User: The target is a four helix bundle protein from the Parcubacteria group, possibly one domain of it.

Target sequence: MDAQKTANSEKYHERLHRVMDEYVHLVYDVSRSFPKEEQYGATSQLRRASLSIILNYVEGYARQRTAVHKNFLEISYGSLKESSYLTTFACSEKWLLKNDLAHLQVLEGEIGAMLWGILRNM

Starting binder: MTKEERFQKLLKIFVRAVATNNEQGEELAREVLVEALGELLIGKSKEEQEEYLERVRKKLEEKVDDEGKRERVMKEVRRELKKELRKRRRERAQ

Predicted starting complex, target first:
């Protein structure tokens, strides 16, 4: 039981980490085409928000106390919402193509569902 | 990127949303997939349209086990593609 439970948790963790990494890389890729004047504005804010998703996720799993772990996961979830707003905003400004927004939103949805799955069981 | 390559990428994104029960992501992904299909299929025969729809069905079968869900999703794609092609025909006639 403990070995099977640990293996299942590791696969869930590995998948979520992979999707978060995939998302951050896509954010960096699509934001290369944002206007130069946004280099220290929306581009910087979006990239920071997207990185914060995976960084807070990883930090949470480095903590031993469940309450501290949960807090980092909640911060990760909040960063996802911030990133989601910024990608939608970028699309509305026509800096980001609708096809790329569709891809980003699919990844955002997966991350959100998996983070919620963890948080509701904590 | 060619129209065929764009279709293949958008199909993967769409099927991923369906397979993970991502209803909100599925909506935008379906929209852009249907637009890509419309671009590819405008002026094409019904047989050519069915070939592409069969490719969508097969990709769904690879990732989505629920036959009822696959059937509902395919009905939605067919309905939206008909609307997209009708729209594009009107635009070309002007």
């Amino acid at each position: 039981m403990d070995a099977q439970k640990t293996a299942n948790s590791e696969k869930y963790h590995e998948r979520l980490h992979r999707v978060m990494d995939e998302y951050v890389h896509l954010v960096y890729d699509v934001s290369r085409s944002f206007p130069k004047e946004e280099q220290y504005g929306a581009t910087s804010q979006l990239r920071r928000a997207s990185l914060s998703i995976i960084l807070n996720y990883v930090e949470g799993y480095a903590r031993q106390r469940t309450a501290v772990h949960k807090n980092f996961l909640e911060i990760s979830y909040g960063s996802l919402k911030e990133s989601s707003y910024l990608t939608t905003f970028a699309c509305s400004e026509k800096w980001l193509l609708k096809n790329d927004l569709a891809h980003l939103q699919v990844l955002e949805g997966e991350i959100g569902a998996m983070l919620w799955g963890i948080l509701r069981n904590m | 990127m060619t129209k065929e390559e764009r279709f293949q990428k958008l199909l993967k994104i769409f099927v991923r949303a369906v397979a993970t029960n991502n209803e909100q992501g599925e909506e935008l992904a379906r929209e852009v997939l249907v637009e890509a299909l419309g671009e590819l299929l405008i002026g094409k025969s019904k047989e050519e349209q069915e070939e592409y729809l069969e490719r969508v069905r097969k990709k769904l079968e690879e990732k989505v086990d629920d036959e009822g869900k696959r059937e509902r999703v395919m009905k939605e794609v067919r309905r939206e593609l008909k609307k997209e092609l009708r729209k594009r025909r009107r635009e070309r006639a002007q």

Advisor: Every structure and outcome here is computed by a model, not measured in an assay.

User: Choose one label for the binder edit R16A: beneficial, detrimental or neutral.

Advisor: Detrimental, by a large predicted margin. R16, in the binder's first helix, forms salt bridges with the target's E22 and E110 and lies against its V106. Alanine has neither the charge nor the reach, and the model can no longer place the binder reliably, suggesting that R16 is an anchor. The starting design remains the template.

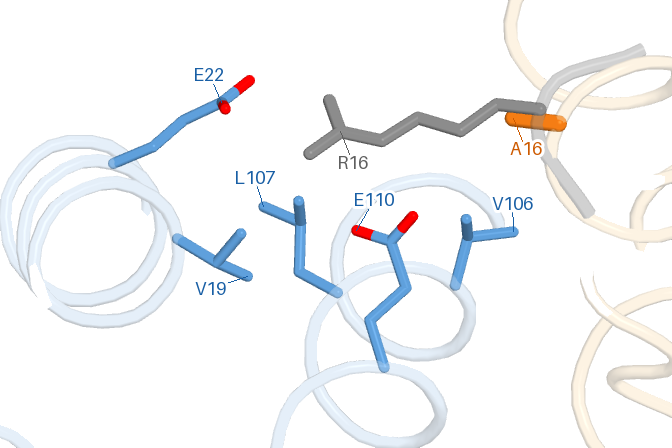
R16A near the target's E22, V106 and E110, with the old side chain gray, the new one orange and target residues blue. The close-ups each come from a single predicted structure, whose polar contacts are dashed; the text follows the consensus of the predictions, so the two can differ.

User: Any binding penalty from R6Q?

Advisor: None; it's a predicted bonus. Arginine and glutamine at this first-helix position both just graze the target's N99, so the contacts don't explain the gain. R6Q joins the template.

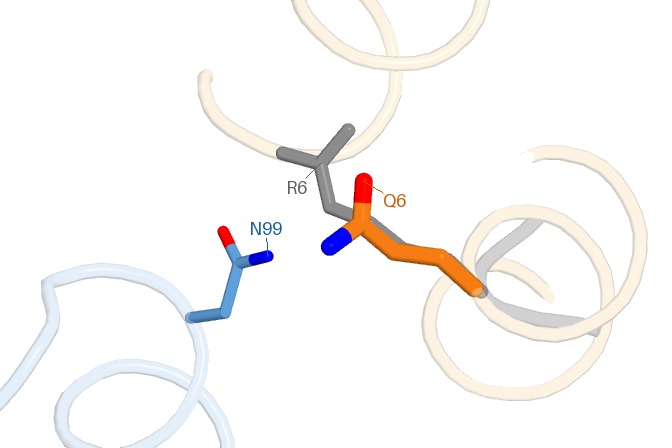
R6Q beside the target's N99.

User: Is the L28M/E31Q variant an improvement on the template?

Advisor: No, it's predicted to be a big step backward. In the binder's second helix, L28 rests on the target's L101 and A102, while methionine meets K98 and A102. Neutral Q31 gives up E31's salt bridge and only brushes the target's K98. Either edit could be responsible.

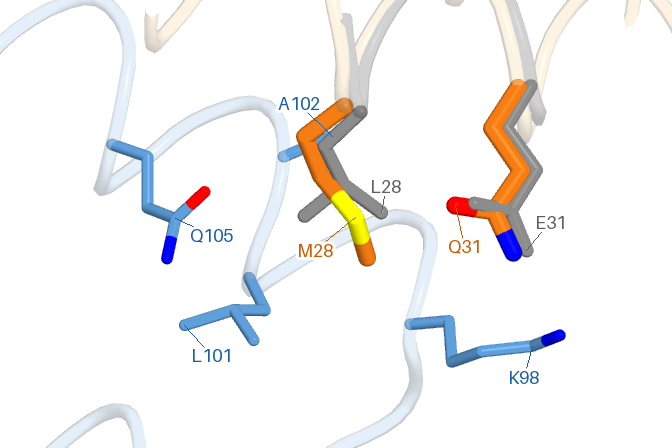
L28M/E31Q with the target's K98, L101 and A102.

User: True or false: L28A would boost affinity for the target.

Advisor: True, predicted affinity goes up. Alanine lets go of the target's L101 but keeps A102. A small side chain may let the helices sit together more comfortably. L28A is carried forward.

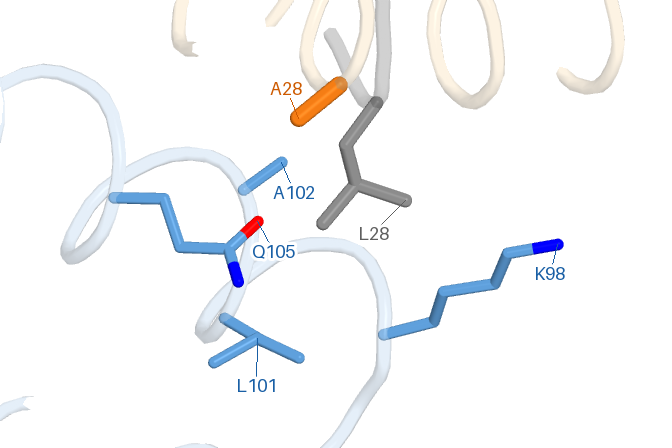
L28A facing the target's L101 and A102.

User: Which label fits I13R/A28P: beneficial, detrimental or neutral?

Advisor: Strongly detrimental in the prediction. I13, in the first helix, touches the target's H103 and V106; arginine hydrogen-bonds to H103 but leaves V106. P28 adds the target's Q105, and binder Q24 reaches its G109, but binder L10 and R16 lose their hold on the target's N99 and V106, respectively. Lost nonpolar packing or a helix strained by proline could each contribute.

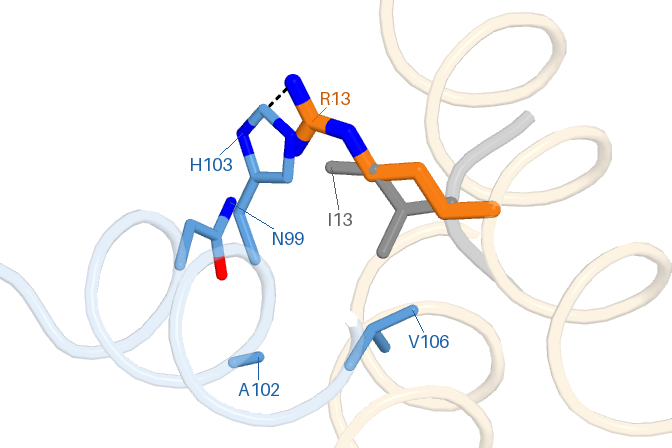
I13R near the target's H103 and V106.

User: Does L10M/A28R carry a binding penalty?

Advisor: Yes, a predicted penalty. M10, in the first helix, leans on the target's N99 as leucine does. R28 trades the target's A102 for a hydrogen bond to Q105, and binder E31 loses its salt bridge to the target's K98. The bulky arginine may be disruptive, though this pair can't isolate it.

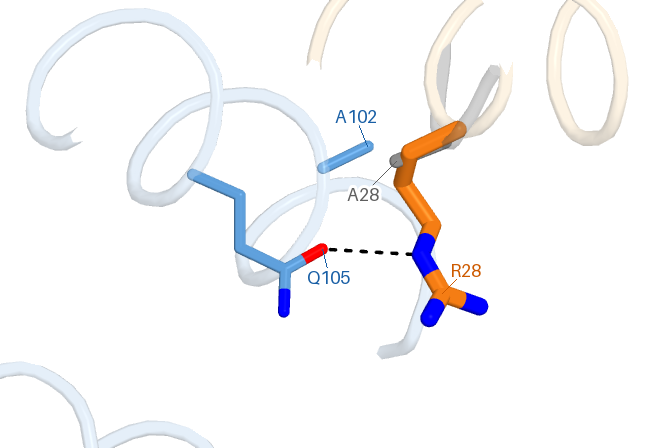
A28R with the target's A102 and Q105.

User: Does E31D improve on the template?

Advisor: No, the model calls it a step backward. E31 lies along the target's K98 and pairs with its charge. Aspartate, one carbon shorter, makes no lasting contact. It is also less suited to helices, which may matter alongside the lost reach.

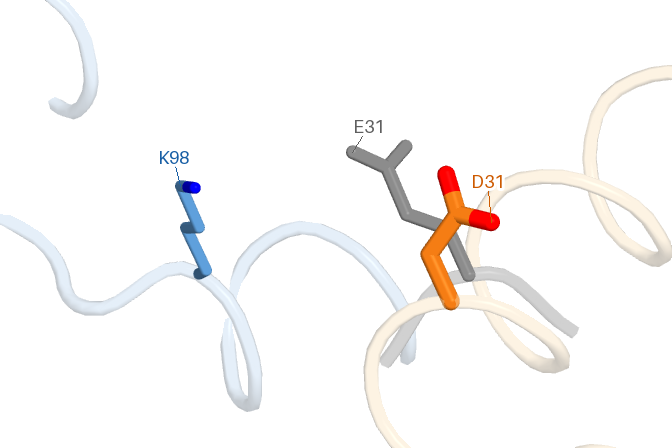
E31D beside the target's K98.

User: True or false: I42V would raise affinity.

Advisor: False; predicted affinity stays about level. Neither side chain at this loop position keeps contact with the target, so trimming a carbon probably matters little. The template keeps I42.

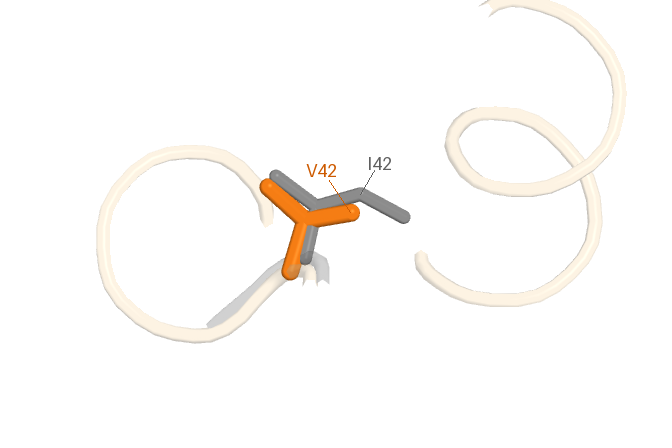
I42V, with no target residue close enough to draw.

User: Beneficial, detrimental or neutral: Q6R?

Advisor: Heavily detrimental, by the prediction. This restores the original arginine, now alongside A28. Both residues again only skim the target's N99, so the preference for glutamine holds in both directions without a contact to explain it. Q6 stays.

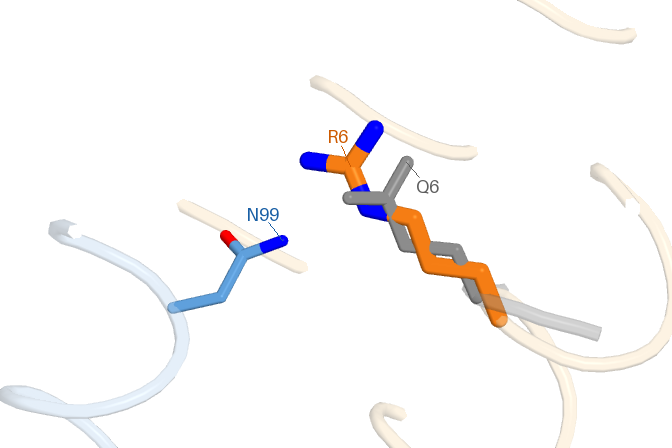
Q6R beside the target's N99.

User: Any penalty from A29Y/E31Q?

Advisor: Yes, a large predicted one. A29, in the second helix, lightly touches the target's A102 and V106, and E31 pairs with its K98. With both edits, the model finds no dependable arrangement for the complex. Tyrosine may not fit alanine's space, but the lost charge could contribute too.

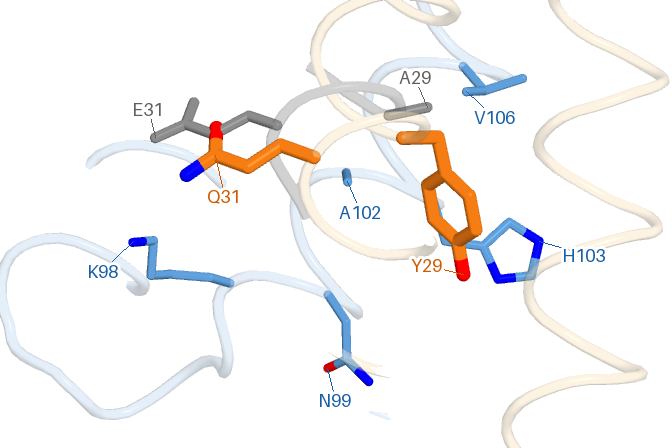
A29Y/E31Q near the target's K98, A102 and V106.

User: Is the A36S variant better than the template?

Advisor: No, the two are predicted to be roughly equal. Neither residue at this second-helix position engages the target steadily, so the added hydroxyl has no evident partner there. A36 stays.

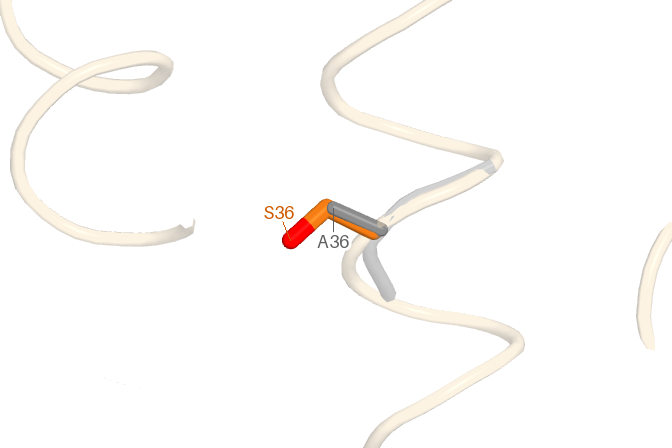
A36S, with no target residue near enough to show.

User: True or false: R16M/N22L would strengthen binding.

Advisor: False; predicted affinity drops sharply. Methionine cannot make R16's salt bridges to the target's E22 and E110. In the binder's loop, N22 hydrogen-bonds to the backbone of the target's V106 and touches G109, and leucine's side chain cannot form that bond. The binder's placement becomes uncertain. This echoes R16A, leaving the cost of N22L alone unknown.

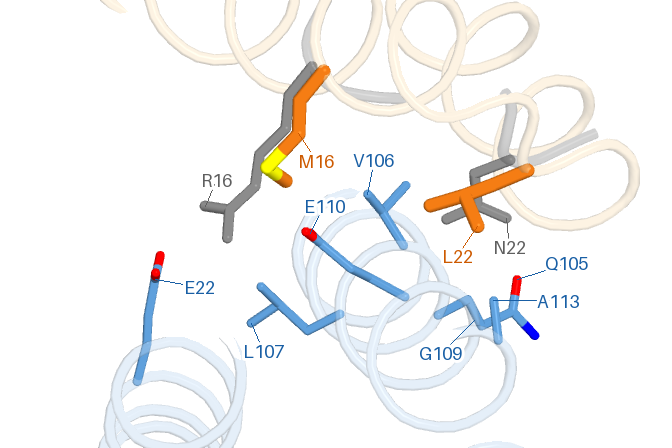
R16M/N22L near the target's E22, V106, G109 and E110.

User: Pick a label for A28V: beneficial, detrimental or neutral.

Advisor: Detrimental, and the predicted loss is large. Valine keeps the target's A102 and adds Q105, but binder R16 slips off the target's V106. Since alanine also beats leucine, this spot seems to have little room, and valine's branching close to the backbone may shift the helices.

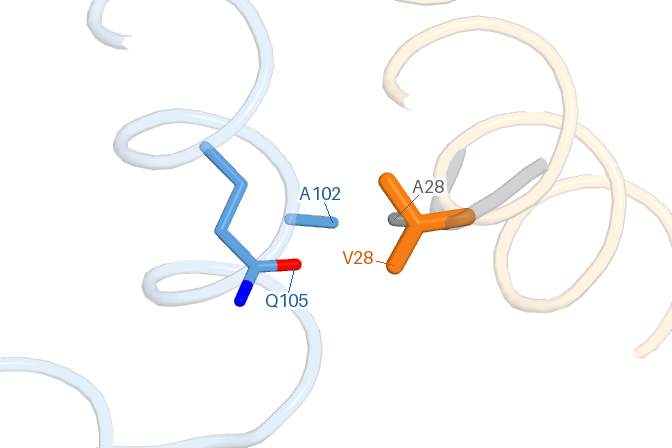
A28V against the target's A102 and Q105.

User: Is there a binding penalty from L10D/I13Y?

Advisor: None; the model predicts a bonus. D10 keeps leucine's contact with the target's N99 and adds hydrogen bonds to N99 and H103. Y13 retains the target's H103 and V106 and extends to L107. Binder Q6, K9 and R16 also settle against the target's N99, H103 and L107, respectively. Aspartate plausibly suits the polar patch and the ring the nonpolar one, though neither edit can be credited alone. Both enter the template.

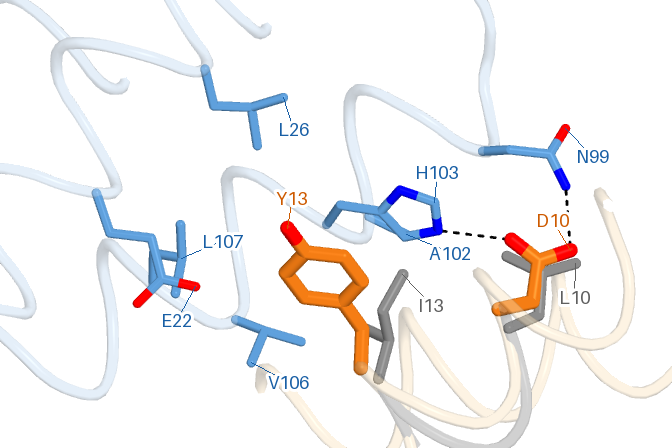
L10D/I13Y with the target's N99, H103, V106 and L107.

User: Is E31G an improvement on this template?

Advisor: No, it's roughly equal in the prediction. Glycine gives up both the packing and the salt bridge with the target's K98, so that pairing appears dispensable here. The contacts don't explain why E31D costs more, though that edit is made on an earlier template and the added first-helix contacts might now compensate. E31 stays.

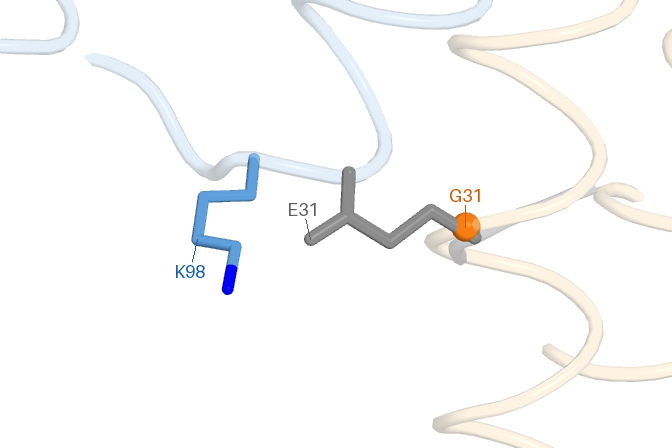
E31G beside the target's K98.

User: True or false: A17P would increase affinity.

Advisor: False; computed affinity falls steeply. Proline touches the target's V106 as alanine does, and binder Y13 gains a hydrogen bond to the target's E22. However, binder N22 loses the target's V106 backbone and G109, and binder A28 loses its A102. Proline lacks the backbone NH that helices rely on, so it probably distorts the first helix and the following loop.

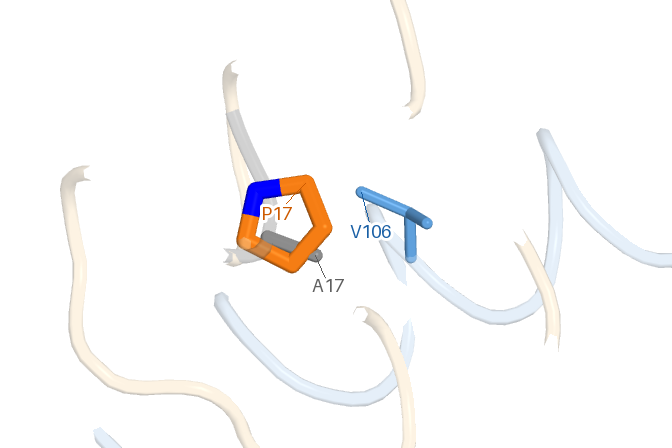
A17P against the target's V106.

User: Which design is best overall?

Advisor: The template carrying R6Q/L10D/I13Y/L28A. It is predicted to bind far better than the starting design, with a confidently modelled interface.

Final binder: MTKEEQFQKDLKYFVRAVATNNEQGEEAAREVLVEALGELLIGKSKEEQEEYLERVRKKLEEKVDDEGKRERVMKEVRRELKKELRKRRRERAQ

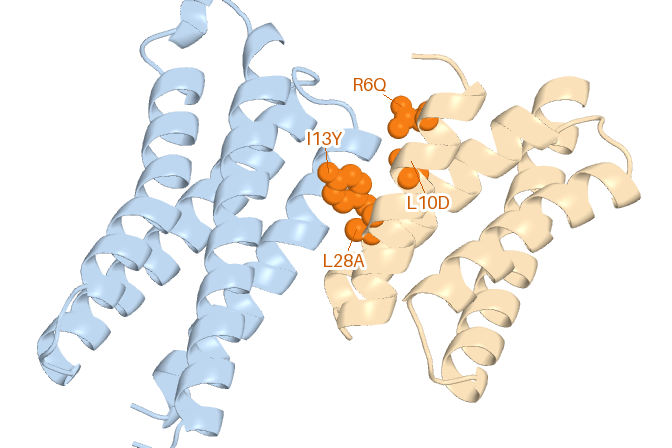
The whole final complex, with the target pale blue, the binder pale orange and side chains that differ from the start as orange spheres.

User: What does this target want from a binder?

Advisor: The predictions favor a long, positive side chain at binder position 16, where arginine bridges the target's E22 and E110. They favor D10 and Y13 together: a hydrogen-bond acceptor facing the target's N99 and H103, and an aromatic ring across its H103, V106 and L107. Alanine is preferred at binder position 28, opposite the target's A102, and glutamine over arginine at 6.

The best model also has binder A17 on the target's V106, with binder N22 bonded to that residue's backbone. Binder V32 covers the target's K98, N99 and A102, while binder E31 and E35 pair with K98, although E31 can give way to glycine in this design.

On the binder, the predictions argue against removing R16, enlarging A28, placing proline at 17 or shortening E31 to aspartate. Bulk at 29 is suspect, though seen only in a paired edit, and conservative edits at 36 and 42 offer no predicted gain.